Editing an antibody Fv against ThiS

The target is the thiamine biosynthesis protein ThiS from Filimonas: MQVQINHQSFSLPEGQPASVTQLLQQAGFTGQTGIALAVNNKVVPRHLWPFHLLQQGDSITLISATQGG

The starting Fv, with each chain numbered sequentially, is: VH: EVQLVESGAEVKKPGASVKVSCKASGYTFTDYVIHWVRQAPGQRLEWMGWILPENGNTKYSQKFQDRVTITRDTSASTAYMELSSLRSEDTAIYYCAREDYDDSGDDIFDIEGMLAYWGQGTLVTVSS VL: QSALTQPASVSGSPGQSITISCTGTSSDFGDYYYISWFQQHPGKAPKLMLYDVSKRPSGVSSRFSGSKSGNTASLTISGLQAEDEADYYCSSNDINAIYVFGGGTKLTVL

Backbone model:
């Protein structure tokens, strides 16, 4: 399965749905702080990341707390 | 106040299906995950699966994945659990529970989930 | 699915303290695993007493406290009262919200 994170392609294992949480773990975001996230331009609250299952071609936008003004 | 009200007790024969409802009130139904947990007489609590009502995404326990279906009706603020191919060992009280969370930690993965609100339970009896 | 191990029963006298243990494996007690405790009176749904080892939901008495050491979590009830007589369950959930429960402990207040 292929998704995009900030316009860069990312491959996920086939066969089972992957959550936003699993994507971020595989992409190496463990231990990070201050990240907001949208899937297809709709914000997904952090507490719902484990439950939001991704689909082929989803576009993920990451926004760090240091991004601003 | 958060309330989960389940449907009434059911008596079923082996091989049948049962569908238990869980009507939520006192919060925005689509914002919180609903879990289903069962308890056979004298036995431990057993997790069956969850649903995110906003989009209908589900995850099932490996033990039940071939027989359980969890759905919802957002216009009725109601979650459903259907268990098919019933056996006598499926006699149990079936609970719905709403997950709550504590996201006060700094780490993006440190979200402390817990089962804070429970339905009253639905007794399903499977008798031959 | 794996199960958490609890003693079948414990007892204590009014005013005393008791501790109930809950033992799992490293796959139940690692980083991003959350330990909860539930109280269940006969005929009632479980009630959340503690989450994330030691945190109390609003309205839960400070007589209930929790700790963890290695792969064992403990629930301590101080100043035992008759209404504390119930079944107590621990659980562990991971970041994907998969829950595993203990077998339960019957607390008798003598």
């Amino acid at each position: 399965m292929q998704v995009q994170i900030n316009h860069q392609s990312f491959s996920l294992p086939e066969g089972q749905p992957a959550s936003v949480t699993q994507l971020l773990q595989q992409a190496g975001f463990t231990g990070q702080t201050g990240i907001a996230l949208a899937v297809n331009n709709k914000v997904v609250p952090r507490h719902l990341w484990p439950f939001h299952l991704l689909q082929q071609g989803d576009s993920i936008t990451l926004i760090s707390a240091t991004q601003g003004g | 106040e958060v309330q989960l009200v389940e449907s009434g007790a059911e008596v079923k024969k082996p091989g049948a299906s049962v569908k238990v409802s869980c009507k939520a009130s006192g919060y925005t139904f689509t914002d919180y995950v609903i879990h289903w947990v069962r308890q056979a007489p004298g036995q431990r609590l057993e997790w069956m699966g969850w649903i995110l009502p906003e989009n209908g995404n589900t995850k099932y326990s490996q033990k039940f994945q071939d027989r359980v279906t969890i759905t919802r009706d957002t216009s009725a603020s109601t979650a459903y659990m259907e268990l098919s191919s019933l056996r006598s060992e499926d006699t149990a009280i079936y609970y719905c529970a709403r997950e709550d969370y504590d996201d006060s930690g700094d780490d993006i993965f440190d979200i402390e989930g817990m089962l804070a609100y429970w339905g009253q339970g639905t007794l399903v009896t499977v008798s031959s | 699915q794996s199960a958490l191990t609890q003693p079948a029963s414990v007892s204590g006298s009014p005013g005393q303290s008791i501790t109930i243990s809950c033992t799992g494996t490293s796959s139940d007690f690692g980083d991003y695993y959350y330990i909860s405790w539930f109280q269940q009176h006969p005929g009632k749904a479980p009630k959340l007493m503690l989450y994330d080892v030691s945190k109390r939901p609003s309205g839960v008495s400070s007589r209930f406290s929790g700790s963890k050491s290695g792969n064992t979590a403990s629930l301590t009830i101080s100043g035992l009262q008759a209404e504390d007589e119930a079944d107590y369950y621990c659980s562990s959930n991971d970041i994907n919200a998969i829950y595993v429960f203990g077998g339960g402990t019957k607390l008798t207040v003598l």

All structures and binding effects here are computed, not measured, and could be mistaken.

Variant 1. With heavy-chain p.Tyr101Phe + p.Gly105Ser + p.Ile108Pro and light-chain p.Asn96Asp, the predicted bond with the target is about as strong as in the parent sequence, our best so far. Lacking a hydroxyl, Phe101 rests against target His47 without hydrogen-bonding. Pro108 gives up target Ile35, Trp49 and a backbone bond with Gln32, but takes over heavy-chain Asp107's bond to target Arg46. Light-chain Asp96 gains a hydrogen bond to target Gln22. Gains and losses may cancel, and we keep the parent sequence.

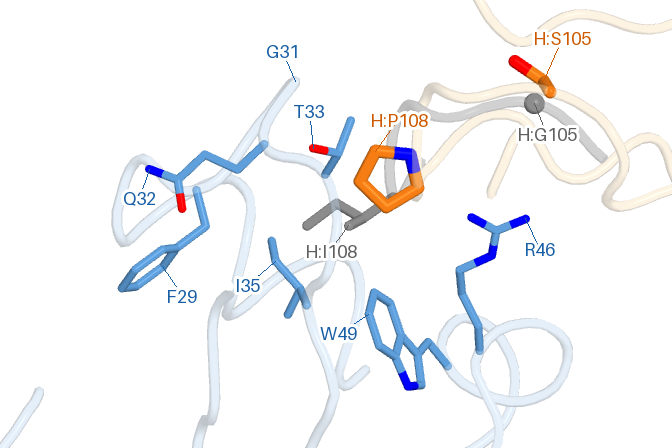
Heavy-chain p.Ile108Pro + p.Gly105Ser near target Gln32, Ile35, Arg46 and Trp49, with old side chains gray, new ones orange and target residues blue. The close-ups each come from a single predicted structure, whose polar contacts are dashed; the text counts only contacts that most of the models share.

Variant 2. Relative to the parent sequence, heavy-chain p.Trp50Asp + p.Asn55Tyr seems to disfavor the modelled complex. No reliable pose emerges, so we reason from the old contacts. Trp50 lies against target Phe51, while Asn55 only brushes target His52. Trading a broad aromatic surface for a small charged group beside Phe51 is a plausible cost.

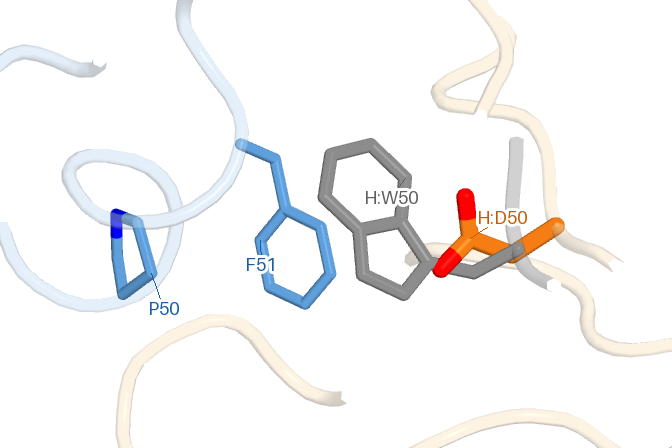
Heavy-chain p.Trp50Asp beside target Pro50 and Phe51.

Variant 3. What happens with heavy-chain p.Trp50Arg + p.Leu52Phe + p.Glu54Tyr + p.Asp103Phe is that predicted binding drops sharply. Again the pose is uncertain. Trp50 and Leu52 normally share target Phe51, Glu54 forms a salt bridge with target Lys42, and Asp103's backbone bonds to target Arg46. Disturbing the hydrophobic patch while removing acids near basic residues could hurt in several ways.

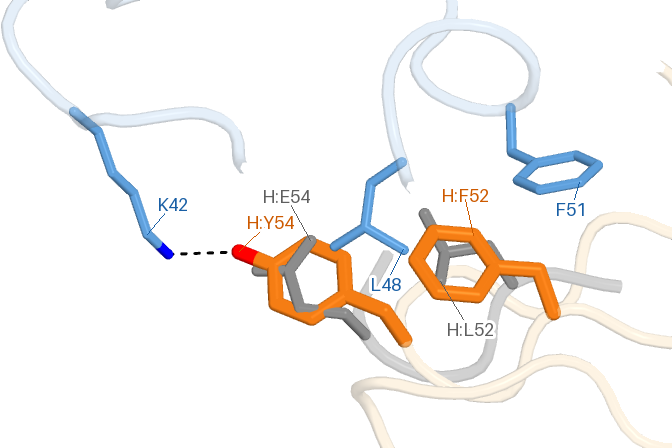
Heavy-chain p.Leu52Phe + p.Glu54Tyr with target Lys42, Leu48 and Phe51.

Variant 4. As a result of heavy-chain p.Asn57Ala + p.Asp107Asn + p.Ile108Pro, predicted affinity decreases. Ala57 loses the hydrogen bond to target Phe51's backbone and the packing on Leu53. Asn107 makes no lasting contact, and Pro108 lets go of target Ile35. Heavy-chain Asp103 gains a salt bridge to target Arg46, apparently too little compensation. Since proline is tolerated in variant 1, the other edits deserve suspicion.

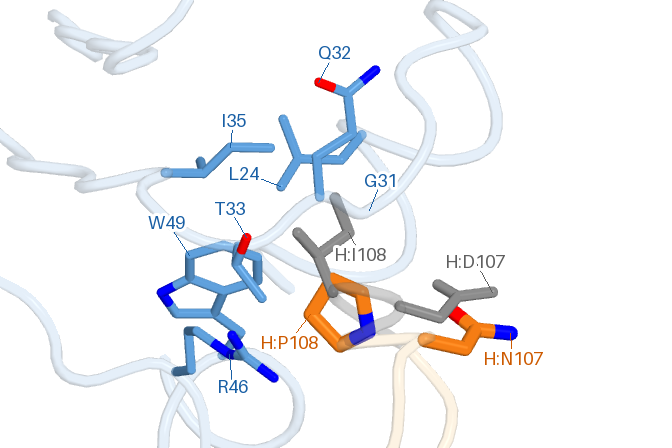
Heavy-chain p.Ile108Pro + p.Asp107Asn near target Gly31, Ile35, Arg46 and Trp49.

Variant 5. In the variant with heavy-chain p.Asn57Gln + p.Gly105Arg and light-chain p.Asn96Arg, the computed bond is roughly as strong as before. Gln57 keeps an amide and shifts its hydrogen bond from target Phe51's backbone to Leu53's. Both arginines merely graze the target, which may explain why they are tolerated. The parent sequence stays.

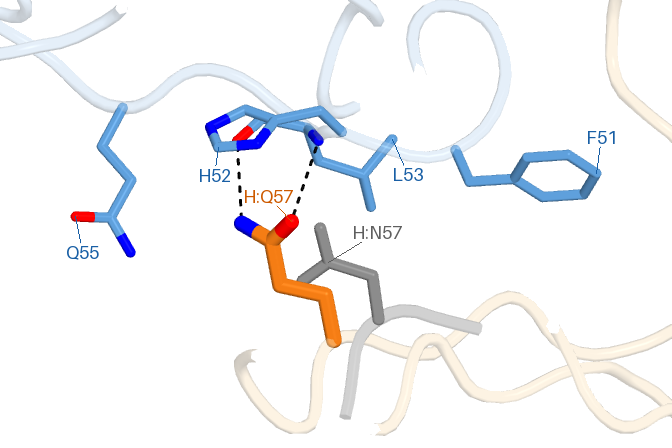
Heavy-chain p.Asn57Gln alongside target Phe51, His52 and Leu53.

Variant 6. Relative to the parent sequence, heavy-chain p.Leu52Arg + p.Tyr101Met + p.Ile108Gly is predicted to strongly disfavor complex formation. The variant cannot be placed reliably. Arginine brings charge to where leucine meets target Leu48 and Phe51, methionine removes the ring against target His47, and glycine leaves no side chain for target Ile35 and Trp49. Any of these could contribute.

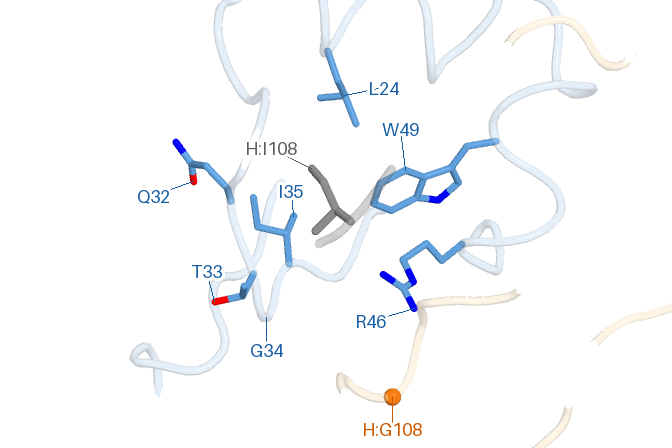
Heavy-chain p.Ile108Gly, laid onto the parent sequence's pose, near target Gln32, Ile35 and Trp49.

Variant 7. With heavy-chain p.Asn55Phe + p.Asp103Tyr + p.Ile111Val, predicted binding goes down steeply. There is no dependable pose to inspect. Ile111 originally touches target Arg46 and His47, and valine has less reach. As in variant 3, an aromatic replaces the acid at 103, near target Arg46; as in variant 2, an aromatic occupies 55. These patterns are suggestive, but isolate no cause.

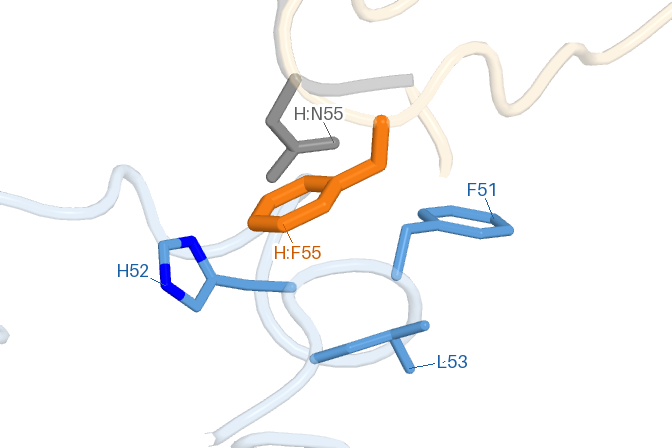
Heavy-chain p.Asn55Phe near target Phe51, His52 and Leu53.

Variant 8. As a result of heavy-chain p.Phe109Thr and light-chain p.Tyr32Glu + p.Asn96Glu, expected affinity decreases. Phe109 spreads across target Thr21, Leu24, Gln25, Phe29 and Thr30, whereas the small threonine reaches only Gln25. Light-chain Glu32 has no stable contact, and Glu96 hydrogen-bonds to target Gln22. The lost aromatic packing probably outweighs that bond and the other new contacts.

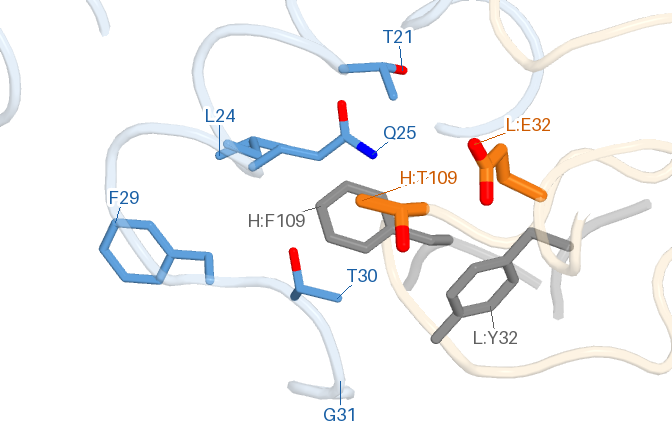
Heavy-chain p.Phe109Thr and light-chain p.Tyr32Glu near target Thr21, Leu24, Gln25 and Phe29.

Variant 9. In the heavy-chain p.Val33Leu + p.Asp107Tyr + p.Ile108Ala variant, the predicted bond is much weaker than in the parent sequence. The pose is unresolved. Leucine might crowd target Phe51, which valine already touches. Tyrosine removes an acid near target Arg46, and alanine is probably too short to replace isoleucine against target Ile35 and Trp49.

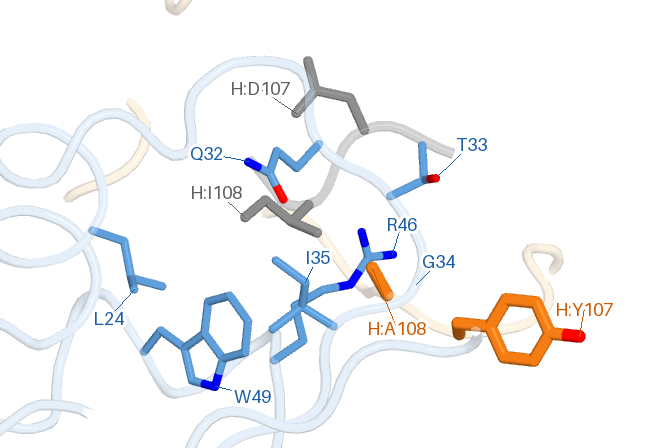
Heavy-chain p.Ile108Ala + p.Asp107Tyr, laid onto the parent sequence's pose, near target Ile35, Arg46 and Trp49.

Variant 10. Relative to the parent sequence, heavy-chain p.Val33Trp + p.Glu54His seems to greatly disfavor the computed complex. Without a trustworthy pose, we have two candidate explanations. Tryptophan may not fit valine's space beside target Phe51, and histidine lacks the negative charge that pairs with target Lys42.

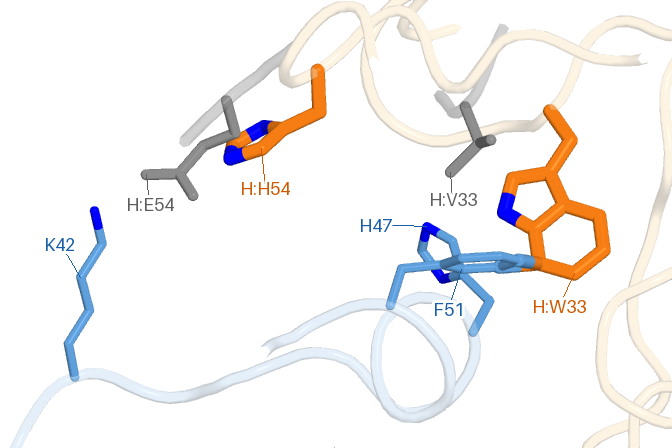
Heavy-chain p.Val33Trp + p.Glu54His with target Lys42, His47 and Phe51.

Variant 11. What happens with heavy-chain p.Tyr101Trp + p.Asp103Glu + p.Gly105Asp is that predicted binding goes up. Trp101 packs against target His47 without the old hydrogen bond. Glu103 loses its contact with target Arg46, but the backbones of Asp105 and its neighbor Asp106 now bond to that arginine. Heavy-chain Ile108 releases target Gln32, and Glu99 meets target Phe51. A more acidic, rearranged loop may suit Arg46. This becomes the parent sequence.

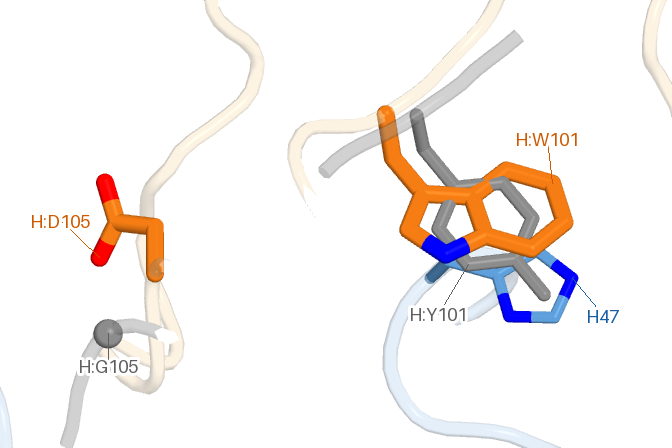
Heavy-chain p.Tyr101Trp + p.Gly105Asp with target His47.

Variant 12. As a result of heavy-chain p.Val33Leu + p.Thr58Ala and light-chain p.Ala97Ile, modelled affinity decreases sharply. No convincing pose is found. Heavy-chain Thr58 only skims target Leu53, but heavy-chain Val33 and light-chain Ala97 both touch target Phe51. Enlarging them together may leave that ring too little room.

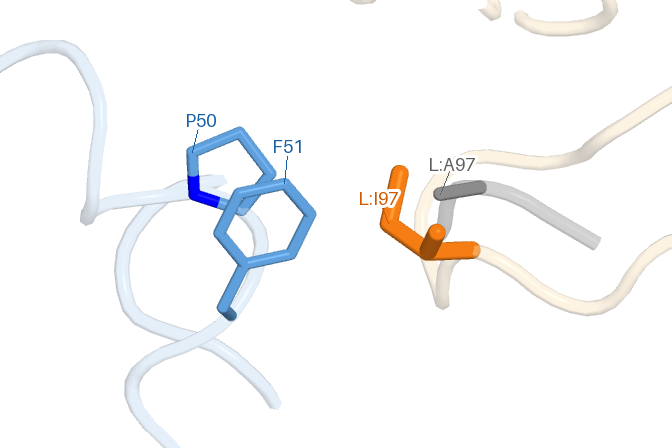
Light-chain p.Ala97Ile beside target Pro50 and Phe51.

Variant 13. In the heavy-chain p.Leu52Tyr + p.Asn55Leu variant, the predicted bond is stronger than in the parent sequence. Tyr52 preserves the contacts with target Leu48 and Phe51 and extends to His52. Leu55 packs against that same histidine, which asparagine hardly reached. Light-chain Ile95 also picks up target Gln25. Wider packing around the histidine probably helps, and we carry both edits forward.

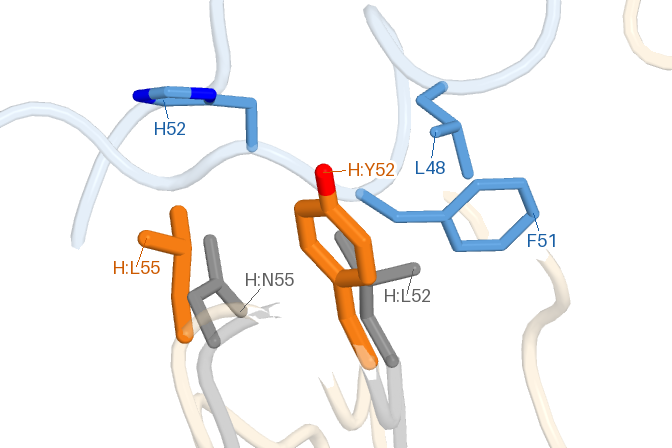
Heavy-chain p.Leu52Tyr + p.Asn55Leu with target Leu48, Phe51 and His52.

Variant 14. Relative to the new parent sequence, heavy-chain p.Tyr52His + p.Leu55Ser + p.Asn57Trp and light-chain p.Ile95Thr are predicted to strongly disfavor the complex. The binder's new histidine retains only target Phe51, Ser55 loses target His52, and light-chain Thr95 loses target Gln25. Trp57 covers target Phe51 through Leu53 but forfeits asparagine's hydrogen bonds to their backbone. Its bulk apparently cannot offset these losses.

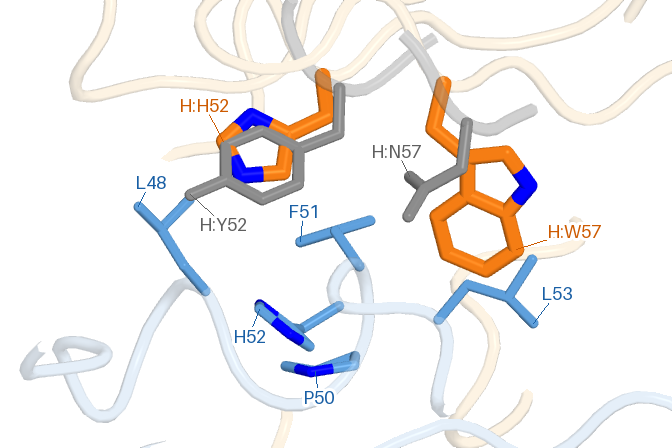
Heavy-chain p.Asn57Trp + p.Tyr52His near target Leu48, Phe51, His52 and Leu53.

Variant 15. With heavy-chain p.Asp31Tyr + p.Ile108Phe and light-chain p.Tyr32Phe, computed binding goes far down. Phe108 actually touches more of the target, but heavy-chain Phe109 loses target Phe29 and Gly31, so the new ring may displace its neighbor. Light-chain Phe32 slips away from target Gln25, while heavy-chain Tyr31 remains peripheral. A larger footprint for one residue need not improve the whole interface.

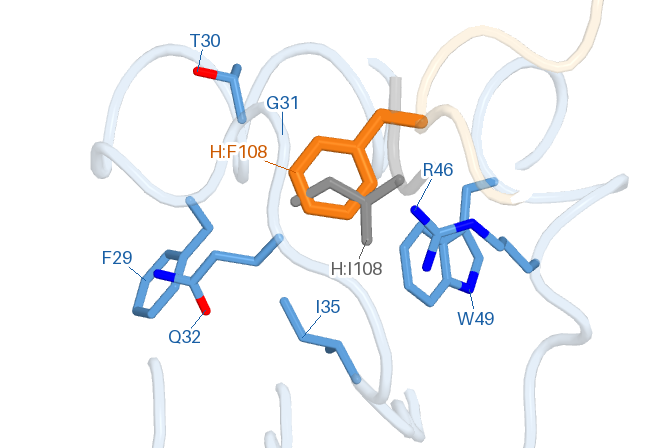
Heavy-chain p.Ile108Phe among target Phe29, Gly31, Ile35, Arg46 and Trp49.

Variant 16. After heavy-chain p.Leu55Gln + p.Glu99Trp + p.Asp106Leu, predicted affinity holds. Gln55 keeps target His52 and hydrogen-bonds to the backbone of target Leu53, but heavy-chain Asn57 loses its own bond there. Trp99 meets target Phe51 as glutamate did. Leu106 loosens from target Thr33, while nearby loop residues engage target Arg46. This looks like an even exchange, and the parent sequence stands.

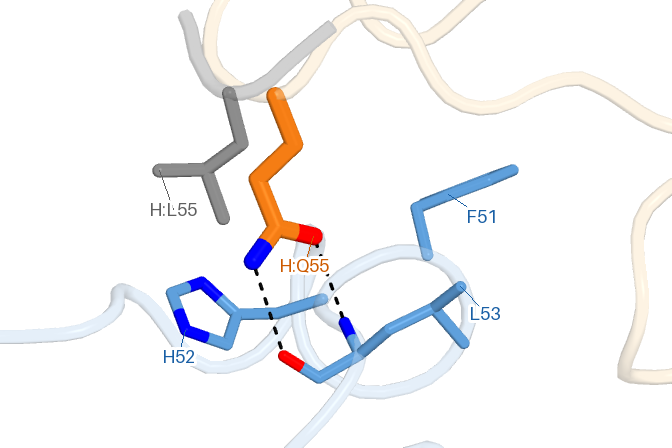
Heavy-chain p.Leu55Gln beside target Phe51, His52 and Leu53.

Variant 17. With heavy-chain p.Tyr32Met + p.Glu99Asn + p.Trp101Tyr and light-chain p.Asn96Thr, the predicted bond is stronger than in the parent sequence. The restored Tyr101 packs against target His47, which Met32 just brushes. Asn99 eases off target Phe51, and light-chain Thr96 gives up a hydrogen bond to target Gln22. These contacts do not explain the gain, though removing a charge beside Phe51 might help. All four edits go forward.

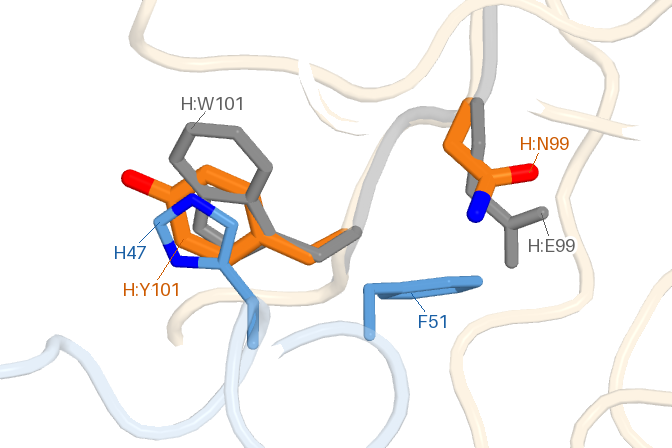
Heavy-chain p.Trp101Tyr + p.Glu99Asn with target His47 and Phe51.

Variant 18. Relative to that parent sequence, heavy-chain p.Val33Ala + p.Ile111Tyr seems to heavily disfavor the modelled complex. Ala33 still touches target Phe51, and Tyr111 adds Phe51 to isoleucine's contact with target Pro50. Elsewhere, heavy-chain Phe109 loses target Gly31 and light-chain Ile95 loses target Gln25. The fit may be distorted, but the contacts hardly account for so large a drop.

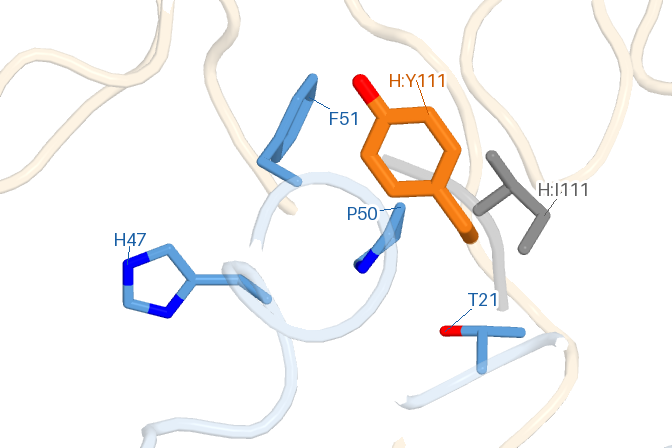
Heavy-chain p.Ile111Tyr near target Thr21, His47, Pro50 and Phe51.

The best design is therefore variant 17, which builds on variants 11 and 13. It has a confidently modelled interface and is predicted to bind far better than the start. Its net edits are heavy-chain p.Tyr32Met + p.Leu52Tyr + p.Asn55Leu + p.Glu99Asn + p.Asp103Glu + p.Gly105Asp and light-chain p.Asn96Thr.

Its sequence is: VH: EVQLVESGAEVKKPGASVKVSCKASGYTFTDMVIHWVRQAPGQRLEWMGWIYPELGNTKYSQKFQDRVTITRDTSASTAYMELSSLRSEDTAIYYCARNDYDESDDDIFDIEGMLAYWGQGTLVTVSS VL: QSALTQPASVSGSPGQSITISCTGTSSDFGDYYYISWFQQHPGKAPKLMLYDVSKRPSGVSSRFSGSKSGNTASLTISGLQAEDEADYYCSSNDITAIYVFGGGTKLTVL

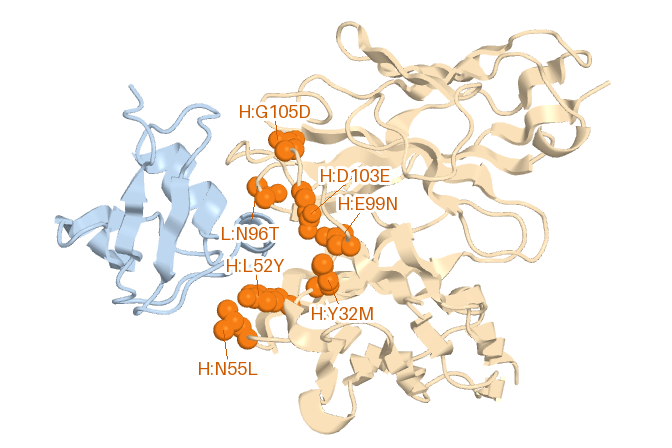
The final complex, with the target pale blue, the binder pale orange and side chains that differ from the start as orange spheres.

So what does this target want? Our edits come in groups, so each preference is an inference. The predictions favor a snug hydrophobic setting for target Phe51, built from heavy-chain Val33, Trp50 and Tyr52 and the small light-chain Ala97. Next door, they favor heavy-chain Tyr52 and Leu55 against target His52, and an amide at 57 to bond with the target backbone.

They also favor acids near the target's basic residues: heavy-chain Glu54 pairs with Lys42, and Glu112 with Arg46, which the backbones of heavy-chain Asp105, Asp107 and Asp110 also engage. That loop does best with an aromatic at 101 against target His47, isoleucine at 108 against target Ile35 and Trp49, and phenylalanine at 109 across target Leu24 and Phe29. Heavy-chain Ile111 and light-chain Ile95 add packing on target Pro50 and Thr21, respectively.

The predictions argue against resizing heavy-chain Val33 or Ile111, placing charges at heavy-chain 50 or 52, replacing the acids near target Lys42 and Arg46 with aromatics, shrinking heavy-chain Phe109, or adding bulk that costs neighboring residues their contacts.